A tyrosine on an exposed helix, with a leucine one turn away and several lysines nearby, is the landmark of this site. The target is a UPF0033 domain-containing protein from Sulfuracidifex, possibly just one domain of it, and the binder is a 117-residue nanobody. All structures and binding effects here are model predictions, not experimental findings.

Target: MRSEVNLVGLCCSVPQLIVYSKVKKMKDNDVLEVVVERGSSQEQDVVMVIKKFGIDLVYSDEGDLRRYVIELPKARPRGLP

Starting nanobody: EVQLVESGGGLVQPGGSLRLSCAASGGTISDLLVGWFRQAPGKEREFVAAIDDFNGWRAYADSVKGRFTISADNSKNTAYLQMNSLKPEDTAVYYCAKVEGDKITDWGQGTLVTVSS

Predicted complex (target, then binder):
Amino acid sequence: MRSEVNLVGLCCSVPQLIVYSKVKKMKDNDVLEVVVERGSSQEQDVVMVIKKFGIDLVYSDEGDLRRYVIELPKARPRGLP
Amino acid sequence: EVQLVESGGGLVQPGGSLRLSCAASGGTISDLLVGWFRQAPGKEREFVAAIDDFNGWRAYADSVKGRFTISADNSKNTAYLQMNSLKPEDTAVYYCAKVEGDKITDWGQGTLVTVSS
């Protein structure tokens, strides 16, 4: 299943909580797209979560926005379903 | 069905400390992503801290980093929020809740923390 979350305008580690919680619930073949402002604290939060789960950093730029594409690795690190 | 009960609130002077508890029943605390939130009068509920003890993950709001510490004790099935260096701005009703995706459920009834000069 493919879903999107837009974190633009959020602050104060709320983006980290949202992304962590969503990734934790992902299943095989799920795709989660995360939209952030480039260079923002939201982006920093997202990158920290991606690295925590051992997920590759995959993104595309849309002007001042960056869209991260998150998919579970085939060989799962600790903490993933 | 998981139930969460907050306790430990009270009146404290600025610079003081309190420890809040979030006791779980109907589930195991380490299986949950537990968050602390707070709401001051007339304001929106805001995120404070979260823990996923099984995965060793913690997060804090910027306003509390370095002052608050979230932890869990599986033997007591309880999450804790240690609040140090309290400020009047920390005055609020504090809630714990289960976080699932972008959904927050199983809210406790809240515990009042008052920090007054």
């Amino acid at each position: 299943m493919r879903s999107e979350v837009n974190l633009v305008g959020l602050c104060c580690s709320v983006p980290q909580l949202i992304v962590y919680s969503k990734v934790k619930k992902m299943k095989d073949n799920d795709v989660l797209e995360v939209v952030v402002e480039r260079g923002s604290s939201q982006e920093q939060d997202v990158v920290m979560v991606i690295k925590k789960f051992g997920i590759d950093l995959v993104y595309s730029d849309e002007g001042d926005l960056r869209r991260y594409v998150i998919e579970l690795p085939k060989a799962r690190p600790r903490g993933l379903p | 069905e998981v139930q969460l009960v907050e306790s430990g609130g009270g009146l404290v002077q600025p610079g003081g400390s309190l420890r809040l508890s979030c006791a779980a029943s109907g589930g195991t605390i380490s299986d949950l992503l537990v968050g602390w939130f707070r709401q001051a009068p007339g304001k929106e509920r805001e995120f404070v801290a979260a823990i996923d003890d099984f995965n060793g993950w913690r997060a804090y709001a910027d306003s509390v980093k370095g002052r608050f510490t979230i932890s869990a004790d599986n033997s007591k099935n309880t999450a804790y929020l240690q609040m140090n260096s309290l400020k009047p701005e920390d005055t609020a009703v504090y809630y714990c809740a289960k976080v699932e995706g972008d959904k927050i459920t199983d809210w406790g009834q809240g515990t009042l923390v008052t920090v007054s000069s």

Numbering is sequential along each chain, not by an antibody scheme, and mutations always belong to the binder. The tyrosine is the target's Y20, on a helix that also carries L17, S21, K22, K24 and K25. The target's K52 lies on another helix and should not be confused with the binder's D52. Each candidate is built on the current lead and compared with it, beginning with the starting nanobody.

The first candidate combines N55F and W57F in CDR2 with G101D in CDR3, and the set appears detrimental to predicted binding. In the lead, N55 hydrogen-bonds to the target's Y20 and K52, W57 rests against Q16, L17, Y20 and K52, and the G101 backbone bonds to S21. Phenylalanine lacks asparagine's polar group and covers less surface than tryptophan, but with no reliable pose, the blame cannot be divided.

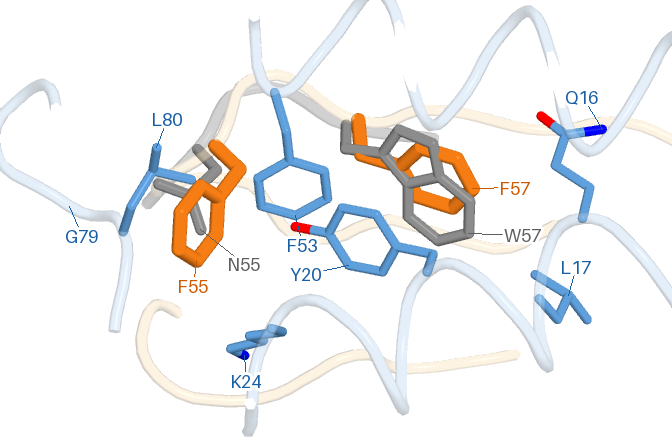
N55F and W57F near the target's Q16, L17, Y20 and K24, with old side chains in gray, new ones in orange and target residues in blue. Here and below, any dashes link polar atoms that lie close in one sampled model; the text follows the consensus of the predictions, so the two can differ.

Upon mutations L33F, D52Y and E100V, the complex is predicted to form far less readily. L33 in CDR1 lies against the target's L17, Y20 and S21, while E100 in CDR3 only grazes S21 and K25. D52 in CDR2 hydrogen-bonds to Y20 and forms a salt bridge with K24. Removing acids beside lysines is a plausible cost, although the candidate's placement is uncertain.

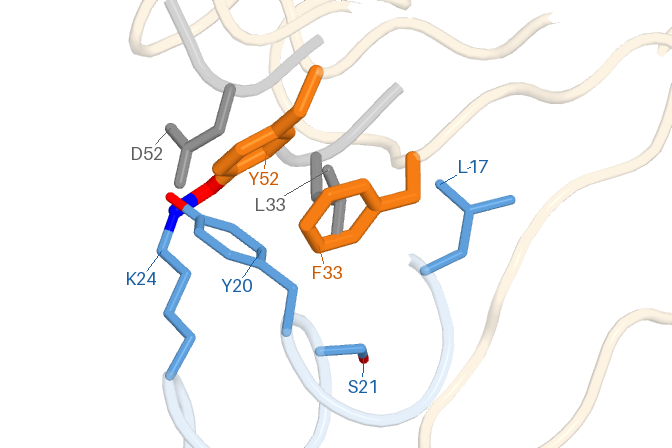
L33F and D52Y beside the target's L17, Y20, S21 and K24.

G101Q, on its own, is expected to weaken the complex. The lead's bond to the target's S21 comes from the backbone, which glutamine has too, yet no dependable pose emerges. Perhaps the loop needs glycine's flexibility, or its lack of a side chain, to approach the helix.

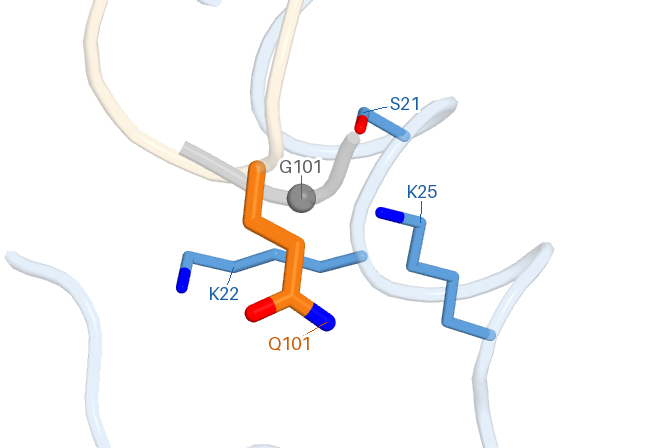
G101Q near the target's S21, K22 and K25.

Carrying L32A and D52L, the nanobody is probably a much weaker binder than the current lead. L32 in CDR1 only brushes the target's K24. Leucine at 52 is about the size of aspartate but can neither hydrogen-bond to Y20 nor pair with K24. That makes D52L the likelier culprit, with no trustworthy pose to confirm it.

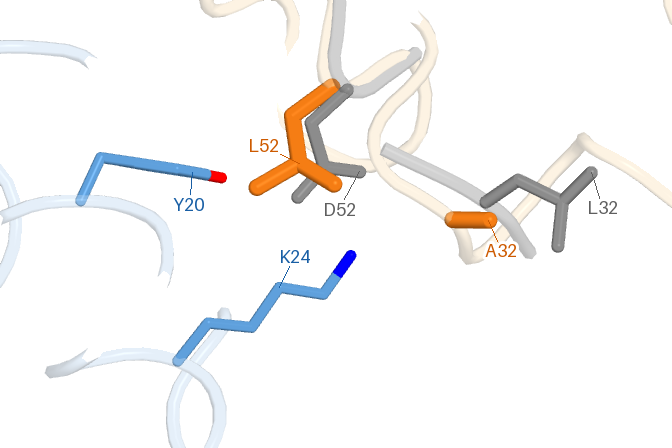
D52L and L32A overlaid on the lead's pose, by the target's Y20 and K24.

The combination of L33I, R58G and G101A probably impairs binding. Isoleucine keeps position 33 hydrophobic, and R58 in CDR2 has little contact with the target's Q16 to lose. The model cannot place this candidate with confidence. The result fits a preference for glycine at 101, but does not convict any single mutation.

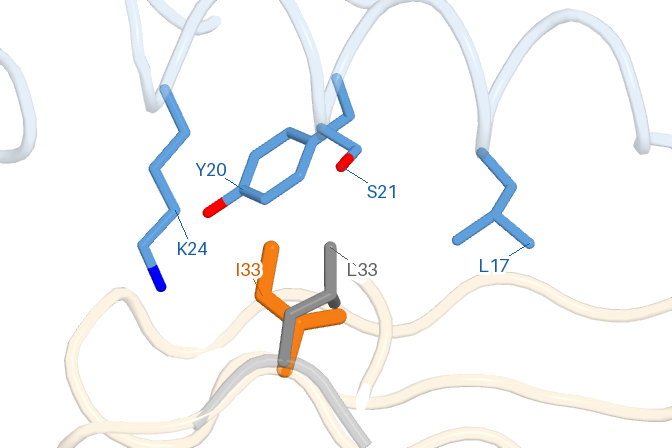
L33I overlaid on the lead's pose, among the target's L17, Y20, S21 and K24.

Provided L33F, G101A and D102L are present, the binder's hold is predicted to loosen sharply. D102 in CDR3 leans on the target's K22 and forms a salt bridge with it, which leucine cannot do. The neighboring glycine is also gone and position 33 is bulkier, so there are several suspects and no settled pose.

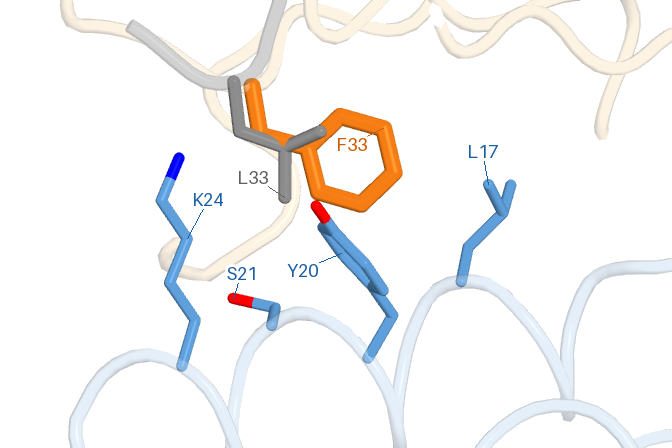
L33F facing the target's L17, Y20, S21 and K24.

A50N, R58K and A59K, all in CDR2, appear strongly detrimental to modelled binding. The original residues hardly reach the target: A50 skims L17, and the other two skim Q16. Those contacts do not explain the result, and no convincing pose is found. Polar groups near L17 and extra positive charge facing a lysine-rich site may both be unwelcome.

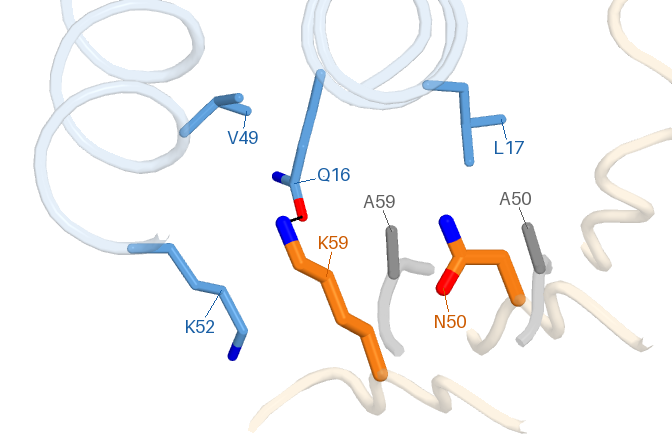
A59K and A50N with the target's Q16, L17, V49 and K52.

Upon A59L, the complex is predicted to form far more readily. Where alanine only grazes the target's Q16, leucine reaches S13, Q16 and L17. It probably fills space beside the start of the helix and buries more nonpolar surface, which shows that a marginal contact can be room to grow. This candidate becomes the current lead.

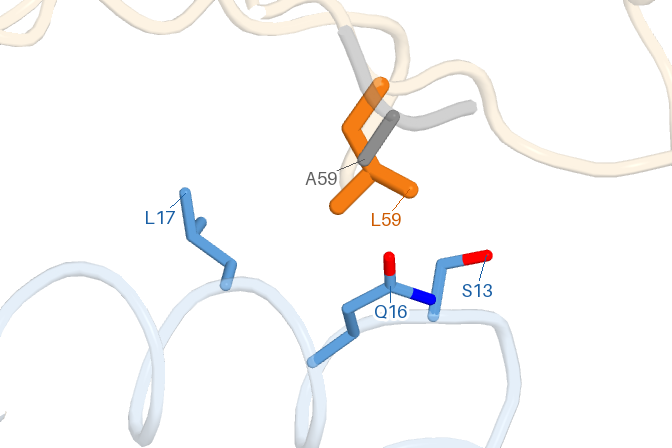
A59L against the target's S13, Q16 and L17.

The pair L59A and T105S is expected to weaken the complex greatly. Position 59 falls back from packing against the target's S13, Q16 and L17 to a faint touch on Q16. Position 105 in CDR3 has no lasting contact as either residue, so undoing the leucine is the natural explanation.

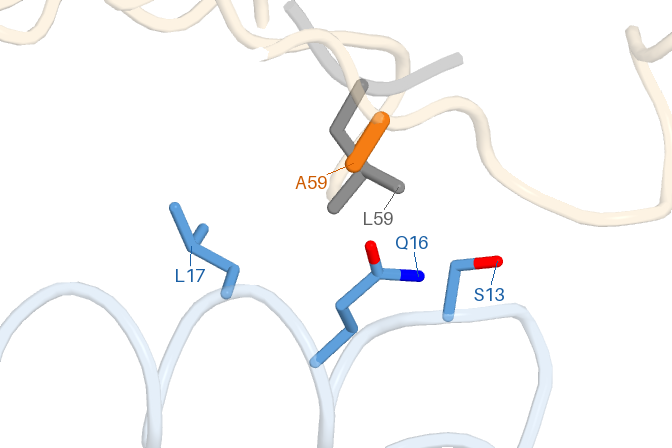
L59A beside the target's S13, Q16 and L17.

Carrying D52K alone, the nanobody is probably a far weaker binder than the current lead. Aspartate here nestles against the target's Y20 and K24, with a hydrogen bond to the former and a salt bridge to the latter. Lysine reverses the charge, presumably turning attraction into repulsion, and leaves no reliable pose. This isolates position 52 and fits the results with tyrosine and leucine.

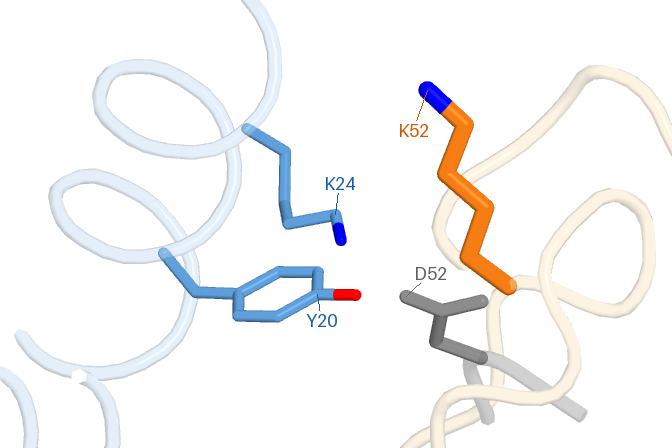
D52K by the target's Y20 and K24.

Together, L33F, W57F and L59A probably impair binding severely. In the lead, all three positions touch the target's L17, and L33 and W57 also flank Y20. The pose is unresolved, and since alanine at 59 is already costly, little can be concluded about either phenylalanine.

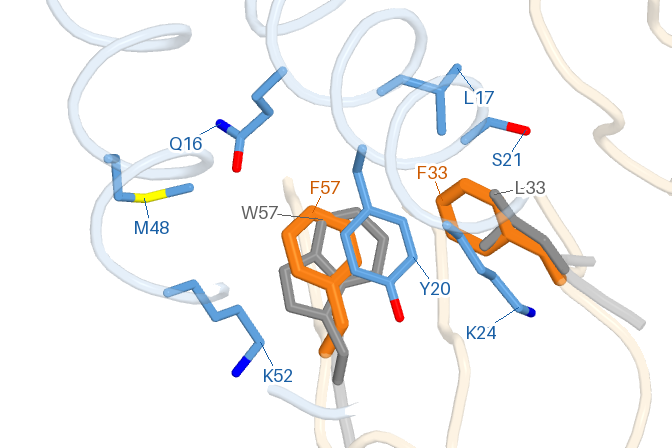
L33F and W57F around the target's L17, Y20, S21 and K52.

With L33K, L59F and G101Y present, the binder's hold is expected to loosen drastically. These mutations put a charge where leucine meets the target's L17 and Y20, a rigid ring in the space by S13 and Q16, and a large side chain on the glycine by S21. Any could be harmful, and the model offers no firm placement to separate them.

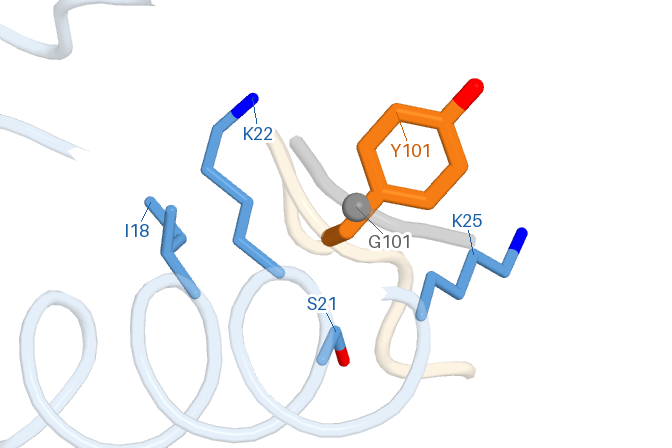
G101Y near the target's I18, S21, K22 and K25.

L59G appears highly detrimental to predicted binding. Glycine behaves much like alanine, giving up the packing on the target's S13 and L17 and retaining only a trace of contact with Q16. As a single mutation, it supports the reading that the leucine side chain is what matters here.

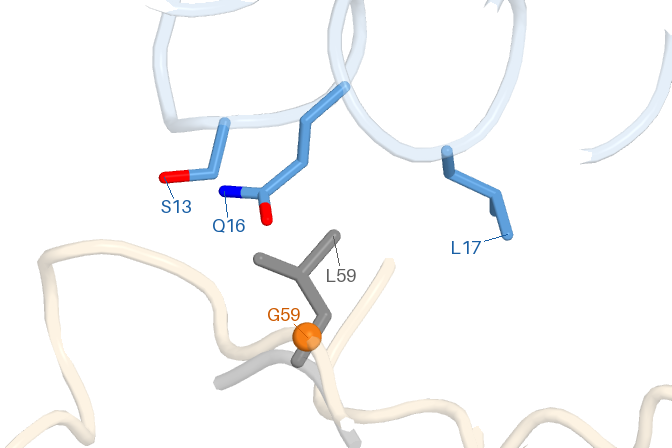
L59G next to the target's S13, Q16 and L17.

Upon F54R, N55D and E100D, the complex is predicted to form more readily. D55 keeps asparagine's hydrogen bond to the target's Y20 and its contact with G79, and adds salt bridges to K24 and K52. D100, though shorter than glutamate, now packs and pairs with K25. Against that, R54 in CDR2 trades a faint touch on G79 for a positive charge near K24, while the binder's D52 and D102 lose their packing on K24 and K22, respectively. The new salt bridges plausibly outweigh these costs, though no mutation is tested alone. All three carry forward into the new lead.

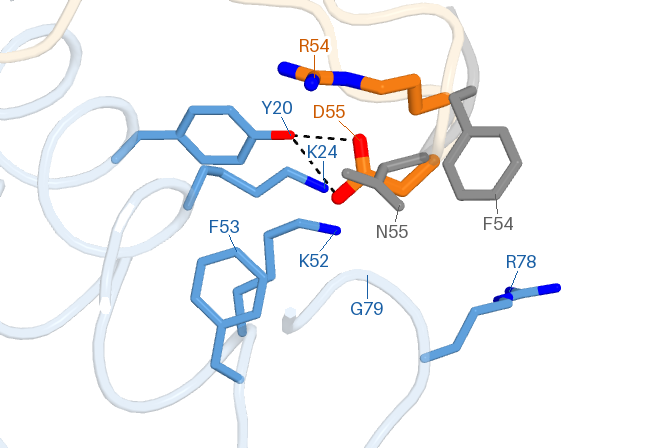
N55D and F54R near the target's Y20, K24, K52 and G79.

D52V, W57L and D100Y are expected to weaken the complex substantially. They remove the acids paired with the target's K24 and K25 and shrink the tryptophan spanning Q16, L17, Y20 and K52. No credible pose results, as with the other replacements for D52, although all three may contribute.

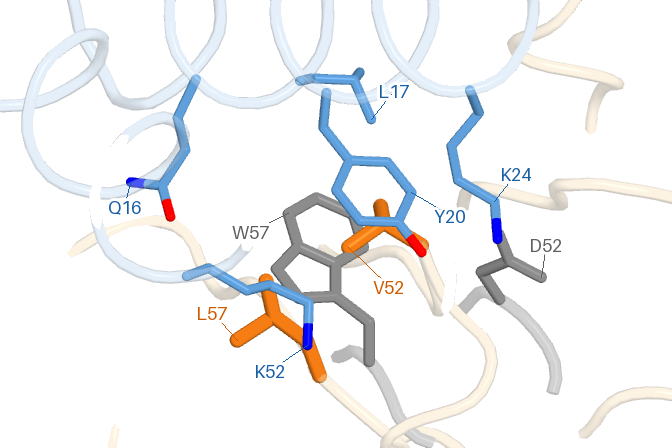
W57L and D52V overlaid on the lead's pose, with the target's L17, Y20, K24 and K52.

Carrying L33F, D55G and V99L, the nanobody is probably a much weaker binder than the current lead. F33 still packs against the target's L17, Y20 and S21, so a ring can fit there. G55 makes a backbone hydrogen bond to K52 but loses the salt bridges, the bond to Y20 and the G79 contact. In CDR3, L99 barely meets L17, where the smaller valine packs well. Positions 55 and 99 look the likelier causes, and R54 leaving K24 is not enough to compensate.

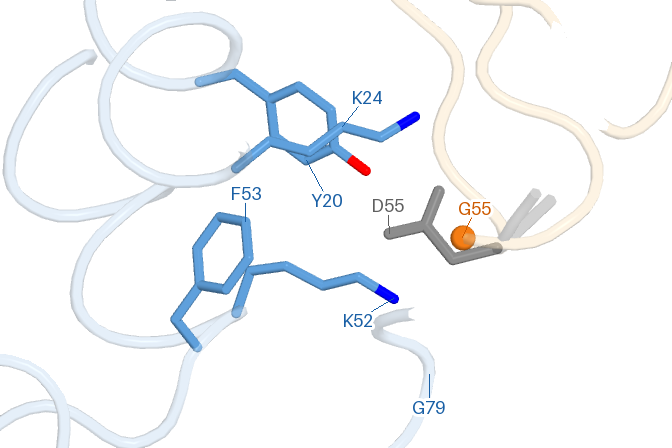
D55G by the target's Y20, K24, K52 and G79.

T28I, R54G and L59A together probably impair binding heavily. Position 28 in CDR1 has no steady contact either way. G54 removes the like charge near the target's K24, and the binder's D102 regains packing on K22, while D55 slips off G79. A59 packs only against Q16, and the earlier results point to its lost reach as the main cost.

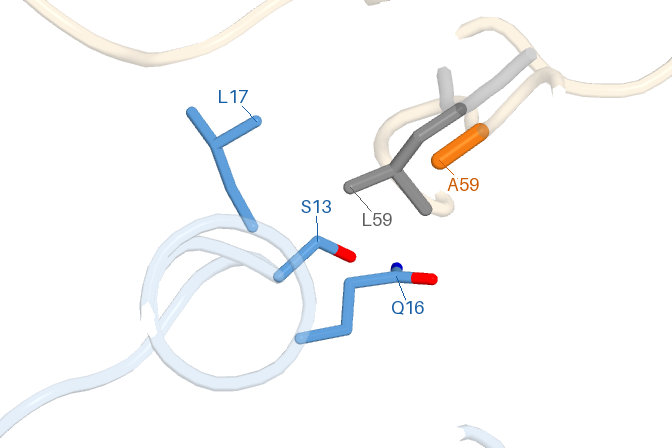
L59A with the target's S13, Q16 and L17.

Provided L33I and I104F are present, the binder's hold is predicted to tighten. I104 in CDR3 has no stable contact, whereas F104 lies across the target's V14, L17 and I18. I33 keeps Y20 and S21 but lets go of L17. Elsewhere, the binder's F47 picks up V14 and D102 packs against I18 and K22, while D55 loses its K52 salt bridge and G79 contact and W57 leaves Q16. Covering the hydrophobic patch with a ring is an attractive explanation, but the two mutations are not separated. Both are kept.

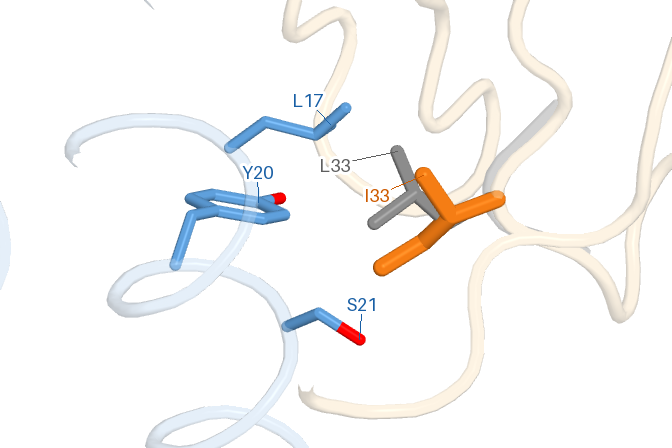
L33I beside the target's L17, Y20 and S21.

That candidate is the best overall, carrying L33I, F54R, N55D, A59L, E100D and I104F. It is predicted to bind far better than the starting nanobody, with a confidently modelled interface.

Final nanobody: EVQLVESGGGLVQPGGSLRLSCAASGGTISDLIVGWFRQAPGKEREFVAAIDDRDGWRLYADSVKGRFTISADNSKNTAYLQMNSLKPEDTAVYYCAKVDGDKFTDWGQGTLVTVSS

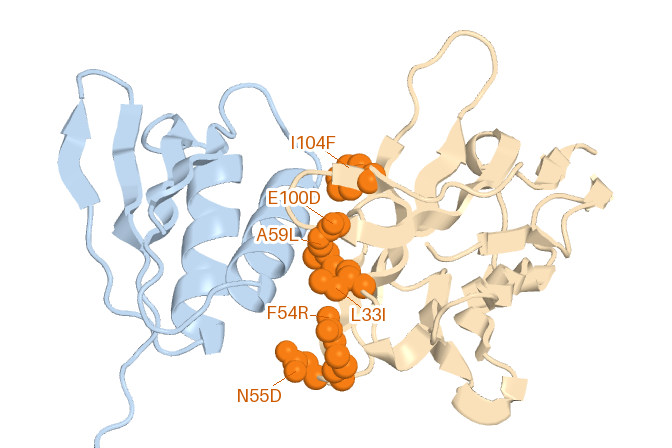
The whole final complex, with the target in pale blue, the binder in pale orange and side chains that differ from the start as orange spheres.

For this target, the predictions favor hydrophobic cover over one end of the helix and acids facing the lysines at the other. The target's L17 is the center of the nonpolar patch, surrounded by the binder's framework F47 and by W57, L59, V99 and F104. Leucine at 59 has the clearest support, and phenylalanine at 104 extends the cover over V14 and I18. The target's Y20 is held by packing from I33 and W57 and by hydrogen bonds from D52 and D55. Those aspartates also pair with K24, while D100 meets K25 and D102 meets K22. Glycine suits position 101, where the backbone bonds to S21.

The predictions argue against shrinking position 59, giving up the acid at 52 or adding a side chain at 101. Replacing W57 or V99, or removing the acids at 55, 100 or 102, also looks risky, though that evidence comes only from combined mutations. R54 remains in the best design despite its like charge near the target's K24, so its presence is no reason to add positive charge there.